# Antibody mutations against an HTH merR-type protein

The target was an HTH merR-type domain-containing protein from unclassified Candidatus Omnitrophota.

Target sequence: MVNKKLISAKAIAAQAHVSYAAINHYTDMGLLDVVARQNRVRMYDSEVVLERLMLVSKLINEGYTLRVIVKILKEKGQETA

Starting Fv, with heavy (H:) and light (L:) chains each numbered sequentially: VH: EVQLVESGGGLVKPGGSLKLSCTASGFTFSSYDMSWVRQTPEKRLEWVAFIDGDGSYKYYPDTVKGRFTISRDNAENTLYLQMSSLKSEDTAIYYCAREYYDDIAYWGLGTTLTVSS VL: DIQMTQSPSSLSASLGGRVTITCKASQDIENVLAWYQHKPGKGPRLLIHYASRLQPGIPSRFSGSGSGRDYSFSISNLEPEDVATYYCLQESPNLSFGAGTKLELK

Structure prediction before any mutation:
């Protein structure tokens, strides 16, 4: 794993103005990926997660449901990976 | 009803070994990260082990690293703590705890380990 | 690593009163701090997480505040069931409990 700038779920919620419950829900759905742990605390790649949250917000504003957004992003992630 | 029931505590001589168990019920065990936390005779709380839901990531503080091993059997809804090379300072009440995301939210009743000659 | 200094070590207060307990971290912990209640014969109970967020099901007479290195926990309208030992826990970057505060009623 490349050592990227890491951010916790609680810090994401504060920084991105998204509820902690939403961050947890998005993680459960596979929209956000835990990339490491600092002790026991879930850590995310800061650049990736913030970019992903912006994209999710845009797609919600365009009328997509979260279930559809998950499907879209997982298919696109597979193609670009 | 969420329940966590620890067992396996007892009296052990220094240098000895003991395995603690924690049986979980009332929730999908494999979906939750788990911890062991102990309370010393001086009433201090000390975290001693962490394991994630599928058992792939474990973490220990330096005080127990190399002597304690956390594990889980998700088919049996059971969390374990294998302790070896026990010292008198390991005497404590040991709590099994369920994580709720990043917080240690639910704790069991505890099981007592006494390390004494 | 980060150390938590909790004070006072014990306190005594009257029913219906208010108490405040403090925890000071050795460095900025960015509000990643929880407060627990522990009664004999029971497991600890999470009251407050992320410095000020009340856990579901916990009475609103419990509260938390603070930032940076300095955090406070208060109980208002003290009831007999509040007799317990209270602990802060710093959860990131490491795990460190405060030494605890034993609360008694007069």
């Amino acid at each position: 794993m490349v050592n990227k700038k890491l951010i916790s779920a609680k810090a994401i919620a504060a920084q991105a103005h998204v509820s902690y419950a939403a961050i947890n829900h998005y993680t459960d759905m596979g929209l956000l990926d835990v990339v490491a742990r600092q002790n026991r605390v879930r850590m995310y790649d800061s650049e990736v997660v913030l970019e992903r949250l912006m994209l999710v917000s845009k797609l919600i504003n365009e009328g997509y449901t979260l279930r559809v957004i998950v499907k879209i992003l997982k298919e696109k992630g597979q193609e670009t990976a | 009803e969420v329940q966590l029931v620890e067992s396996g505590g007892g009296l052990v001589k220094p240098g000895g070994s003991l395995k603690l168990s924690c049986t979980a019920s009332g929730f999908t065990f494999s979906s939750y990260d788990m911890s062991w936390v102990r309370q010393t005779p001086e009433k201090r709380l000390e975290w001693v082990a962490f394991i994630d839901g599928d058992g792939s990531y474990k973490y220990y503080p330096d005080t127990v690293k190399g002597r304690f091993t956390i594990s889980r059997d998700n088919a049996e809804n059971t969390l374990y703590l294998q302790m070896s090379s026990l010292k008198s300072e390991d005497t404590a009440i040991y709590y099994c705890a369920r994580e709720y995301y990043d917080d240690i939210a639910y704790w069991g009743l505890g099981t007592t380990l006494t390390v004494s000659s | 690593d980060i150390q938590m200094t909790q004070s006072p070590s014990s306190l005594s207060a009257s029913l219906g009163g208010r108490v405040t307990i403090t925890c000071k971290a050795s460095q900025d912990i960015e509000n990643v701090l929880a407060w627990y209640q522990h009664k004999p014969g029971k497991g600890p109970r999470l009251l407050i997480h992320y410095a000020s967020r009340l856990q579901p099901g916990i009475p609103s007479r419990f509260s938390g505040s603070g930032s940076g290195r300095d955090y406070s926990f208060s109980i208002s309208n003290l009831e007999p069931e509040d007799v317990a030992t209270y602990y802060c826990l710093q959860e990131s970057p490491n795990l460190s409990f405060g030494a605890g505060t034993k609360l008694e009623l007069k």

All structures and outcomes below were predicted by computation, and none was measured in an experiment.

## 1. H:Y59→D

H:Y59→D was expected to reduce affinity, so the starting Fv remained the working design. In CDR-H2, the tyrosine had rested against target loop residue N39 and hydrogen-bonded to it. The shorter aspartate variant had no reliable pose, suggesting that the ring helped seat this design.

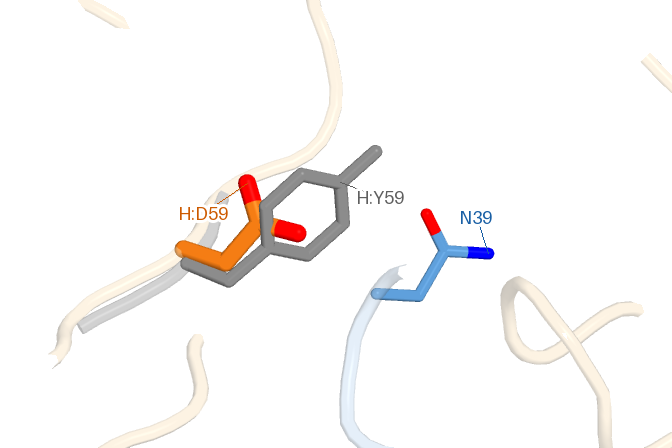
H:Y59→D overlaid on the earlier pose near target N39, with the old side chain gray, the new one orange and the target's residues blue. In every panel, a dashed line is a polar contact in that particular model; the text goes by what most predictions agree on, which may be fewer bonds.

## 2. H:S35→Y + H:Y57→H

Predicted affinity decreased with H:S35→Y + H:Y57→H. H:S35 in CDR-H1 had made no steady contact, while H:Y57 in CDR-H2 had lain against target R37 and hydrogen-bonded to the N39 backbone. The variant could not be placed with confidence. Either added bulk at H:35 or the smaller ring at H:57 could have been responsible.

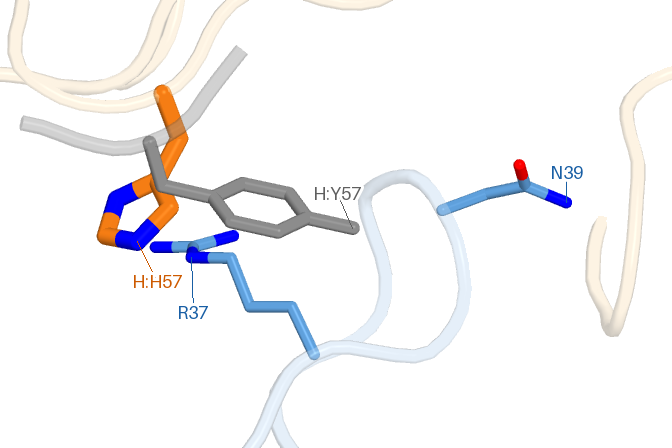
H:Y57→H beside target R37 and N39.

## 3. H:D33→E + L:Y50→W

The pair H:D33→E + L:Y50→W lowered predicted affinity. H:D33 in CDR-H1 had formed a salt bridge with target R37, and L:Y50 in CDR-L2 had leaned on helical K10. Both mutations preserved chemical character while adding size, yet the binding mode became uncertain. Their effects could not be separated.

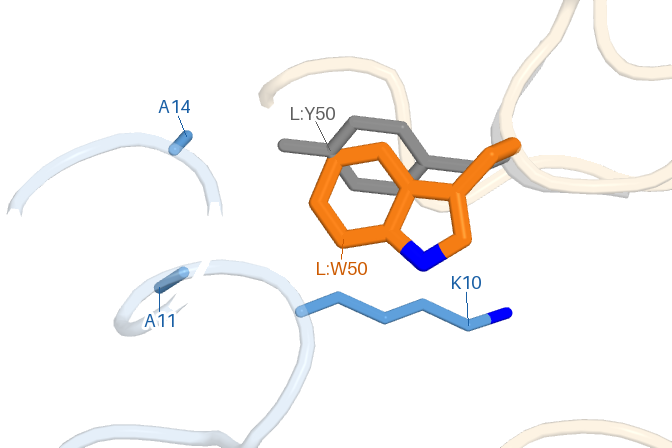
L:Y50→W overlaid on the earlier pose near target K10, A11 and A14.

## 4. H:D33→H

On its own, H:D33→H was expected to reduce affinity. Histidine removed the negative charge that had paired with target R37, and no dependable pose emerged. A largely neutral ring was probably a poor substitute for a short acid facing arginine.

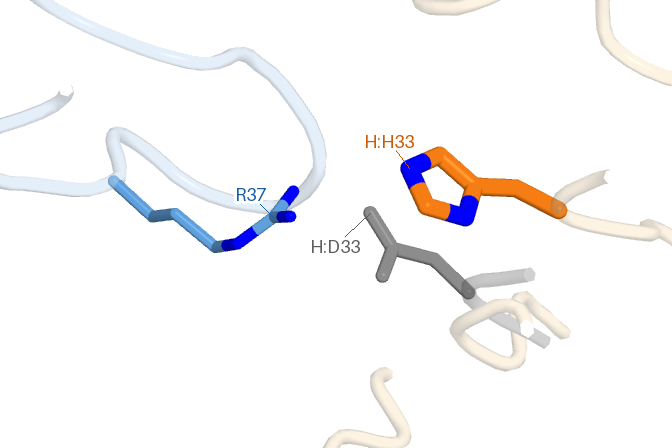
H:D33→H beside target R37.

## 5. L:L95→A

With L:L95→A, predicted affinity increased, and the variant became the working design. The CDR-L3 leucine had pressed against target R40, whereas alanine only grazed N39 and R40. Meanwhile, framework H:W47 gained contact with R40, and L:S92 with V41. Trimming the side chain may have let the target loop settle more closely between the two chains.

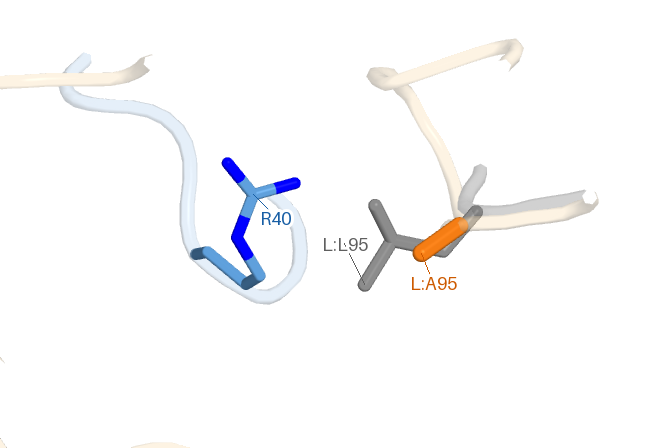
L:L95→A beside target R40.

## 6. H:Y101→L

H:Y101→L brought a decrease in predicted affinity. This CDR-H3 tyrosine had spanned target N24, D28 and R42, hydrogen-bonding to D28. Leucine offered neither a flat ring nor a hydroxyl, and the complex was no longer confidently modelled. This polar patch apparently needed more than hydrophobic bulk.

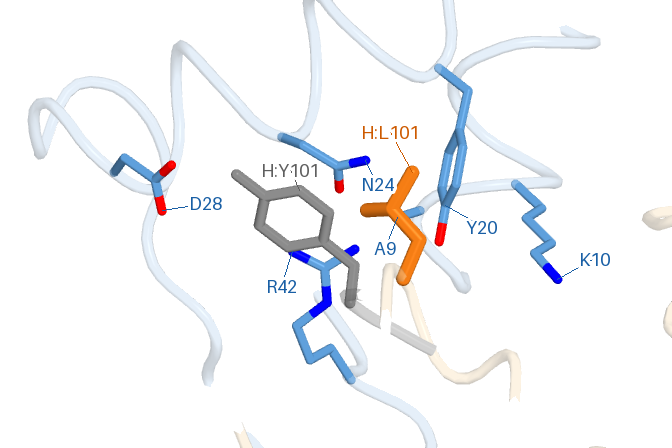
H:Y101→L overlaid on the earlier pose near target Y20, N24, D28 and R42.

## 7. H:D52→Q + L:S92→L

Together, H:D52→Q + L:S92→L were expected to enhance affinity, and both were carried forward. In CDR-H2, aspartate had scarcely reached target R37, but the longer glutamine hydrogen-bonded to it. In CDR-L3, leucine gave up serine's hydrogen bond to target Q38 and kept the contact with V41, a natural partner for a nonpolar side chain. Either mutation, or both, could have supplied the gain.

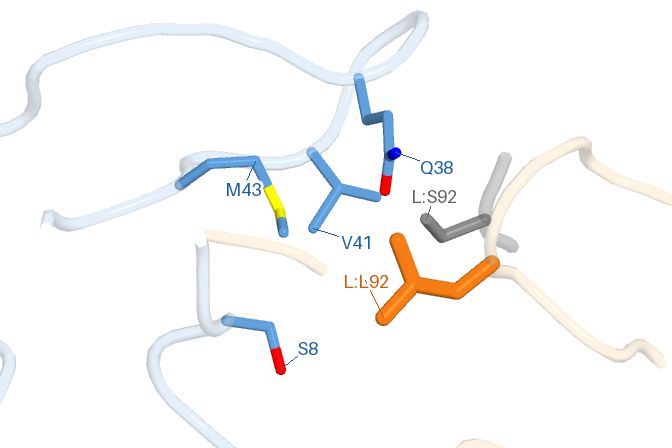
L:S92→L among target S8, Q38, V41 and M43.

## 8. L:Y50→L

Predicted affinity fell with L:Y50→L, leaving design 7 as the working design. Leucine retained tyrosine's contact with target K10 and added Y20. Elsewhere, H:Y57 met target N39, L:V32 met K10, and L:R53 hydrogen-bonded to the A13 backbone, but H:D102 lost its hydrogen bond to Y20. That loss may have mattered, although the contacts gave no clear explanation.

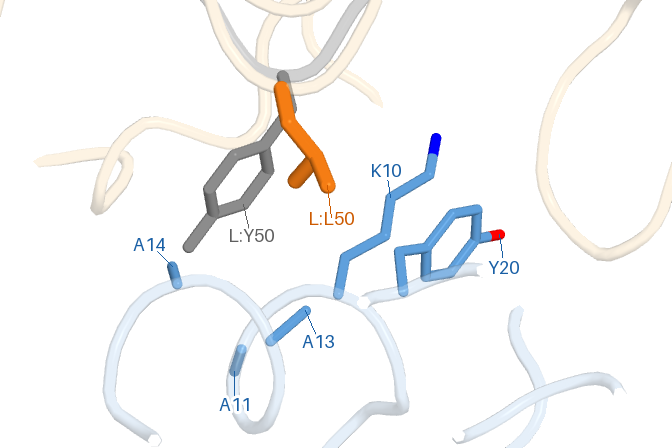
L:Y50→L among target K10, A11, A13, A14 and Y20.

## 9. L:L92→F

L:L92→F left predicted affinity essentially unchanged and was not retained. Phenylalanine touched target V41, as leucine had, and also reached Q38. This strand surface seemed to accommodate either hydrophobic residue without rewarding the larger one.

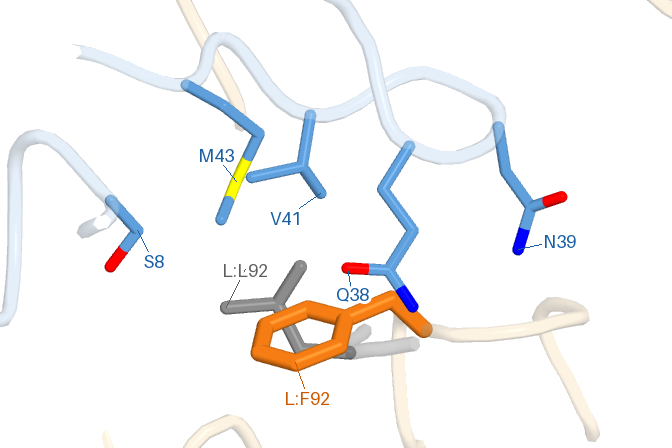
L:L92→F among target S8, Q38, N39, V41 and M43.

## 10. H:Y59→D

Applied to design 7, H:Y59→D increased predicted affinity and gave a new working design. Aspartate surrendered tyrosine's packing and hydrogen bond with target N39, only brushing N39 and R40. In CDR-H3, however, H:Y101 gained contact with target Y20, and H:D102 nestled against V41 and R42 while losing its hydrogen bond to Y20.

The same mutation had been unfavorable in design 1. The intervening changes at L:95, H:52 and L:92 had perhaps made the ring dispensable, allowing a small acid to suit the arginine-rich surroundings.

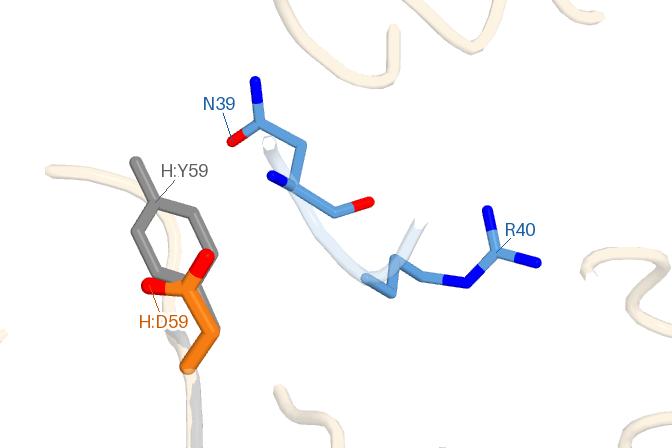
H:Y59→D beside target N39 and R40.

## 11. H:E99→T

H:E99→T was expected to reduce affinity sharply. The CDR-H3 glutamate had formed a salt bridge with target R40. Threonine lacked both its charge and its reach, and the variant had no trustworthy pose. This ion pair was probably a central anchor.

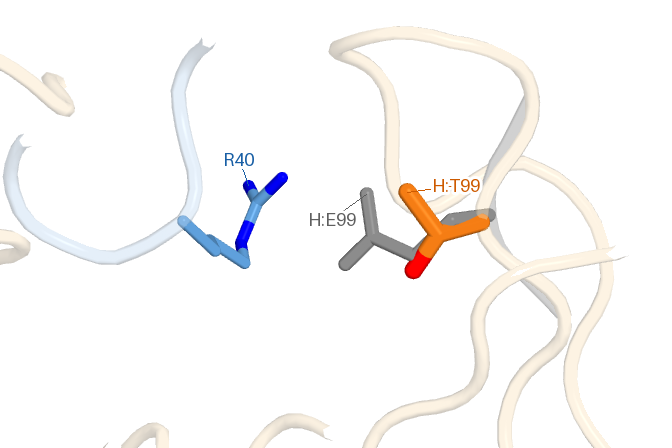
H:E99→T beside target R40.

## 12. L:Y50→H

Predicted affinity decreased with L:Y50→H. In the working design, tyrosine had covered target K10, A11 and A14. Histidine kept only K10, adding a hydrogen bond to its backbone. L:V32 gained contact with K10 and L:E91 a salt bridge to it, but L:H49 separated from target Y20, and L:L92 from Q38. The new polar interactions apparently did not repay the lost packing.

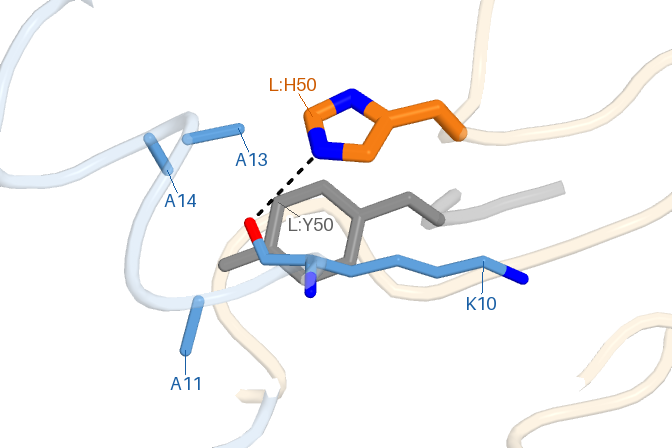
L:Y50→H among target K10, A11, A13 and A14.

## 13. L:Y50→L

Added to design 10, L:Y50→L was expected to enhance affinity and was kept in the working design. Leucine exchanged target A11 and A14 for Y20 while holding K10. As in design 12, L:V32 and L:E91 engaged K10, but here the contacts of L:H49 and L:L92 survived. H:D59 also gained a hydrogen bond to the target R40 backbone.

Only H:Y59→D distinguished this variant from design 8, so leucine's value depended on the other chain. One possible reason was that the bond from H:D102 to target Y20 had already gone, leaving leucine free to approach that ring at less cost.

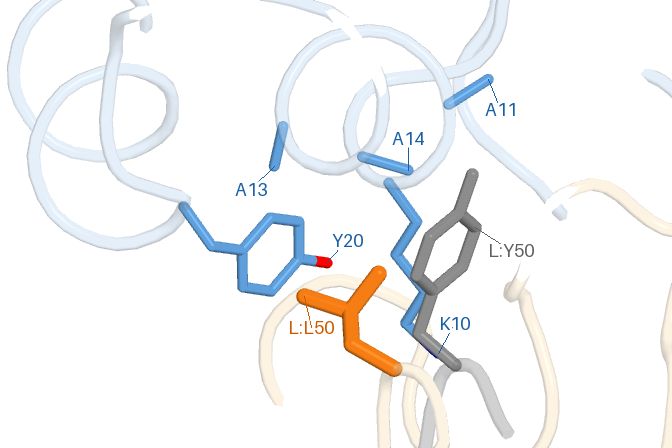
L:Y50→L among target K10, A11, A13, A14 and Y20.

## 14. L:E91→Y

A large drop in predicted affinity followed L:E91→Y. This CDR-L3 glutamate had formed salt bridges with target K10 and R40, touched V41, and hydrogen-bonded to N39 through its own backbone. With tyrosine, no convincing binding mode was found. The bulky neutral ring presumably could not replace an acid shared by two positive side chains.

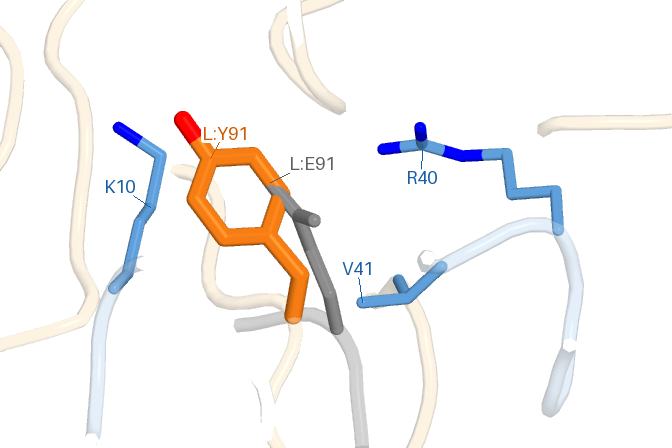
L:E91→Y among target K10, R40 and V41.

## 15. H:I104→D

H:I104→D was expected to reduce affinity greatly. The CDR-H3 isoleucine had lain against target R40, and the aspartate variant could not be positioned reliably. Although an acid might seem to suit arginine, R40 already paired with H:E99 and L:E91. Another probably crowded like charges together while removing nonpolar support.

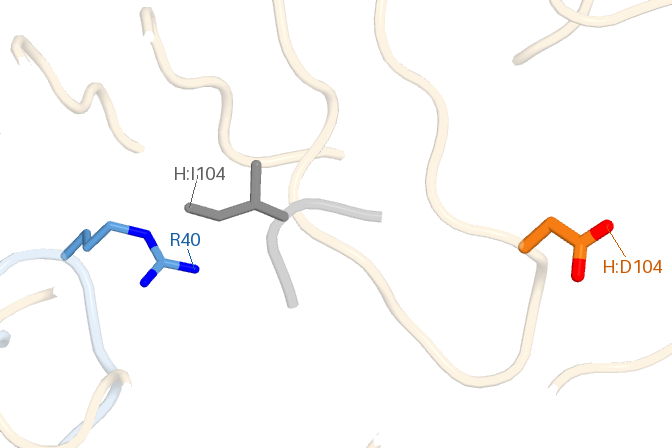
H:I104→D overlaid on the earlier pose near target R40.

## The resulting design

Design 13 was the best overall, carrying H:D52→Q + H:Y59→D + L:Y50→L + L:S92→L + L:L95→A. Its interface was modelled with confidence, and its predicted affinity was far above that of the starting Fv.

Final sequence: VH: EVQLVESGGGLVKPGGSLKLSCTASGFTFSSYDMSWVRQTPEKRLEWVAFIQGDGSYKDYPDTVKGRFTISRDNAENTLYLQMSSLKSEDTAIYYCAREYYDDIAYWGLGTTLTVSS VL: DIQMTQSPSSLSASLGGRVTITCKASQDIENVLAWYQHKPGKGPRLLIHLASRLQPGIPSRFSGSGSGRDYSFSISNLEPEDVATYYCLQELPNASFGAGTKLELK

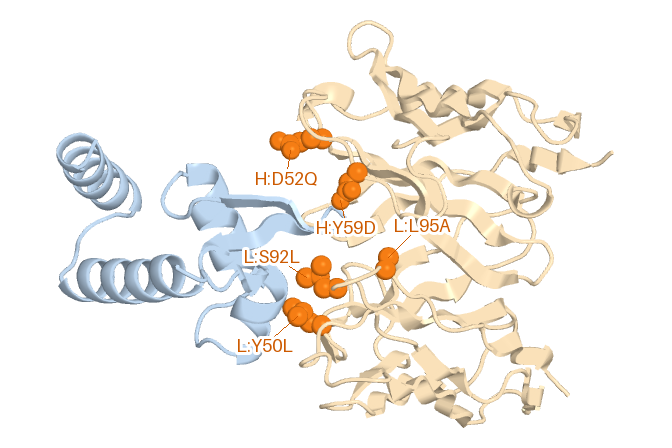
The final complex, with the target pale blue, the binder pale orange and the side chains that differ from the start as orange spheres.

## What the predictions favored

The predictions favored acids placed against the target's basic residues: H:E99 at R40, L:E91 at K10 and R40, and H:D33 at R37. H:D102, facing R37 and R42, and H:D103, facing K10, followed that pattern but were never varied.

Packing and hydrogen bonds surrounded these charges. Target R40 lay against H:W47, H:F50 and H:I104, while R37 met H:Y57 and H:Q52. Tyrosine suited H:101, across target Y20, N24, D28 and R42. Leucine and phenylalanine served about equally at L:92, over V41, and a small residue was preferred at L:95.

Two preferences were conditional. Aspartate at H:59, by the target N39–R40 loop, helped only after the CDR-L3 and H:52 mutations. Leucine at L:50, between target K10 and Y20, helped only with that aspartate present.

The changes to avoid, according to the predictions, were neutralizing the acids at H:33, H:99 or L:91, trading the H:101 ring for leucine, placing histidine at L:50, and putting an acid at H:104, where target R40 favored a hydrophobic neighbor.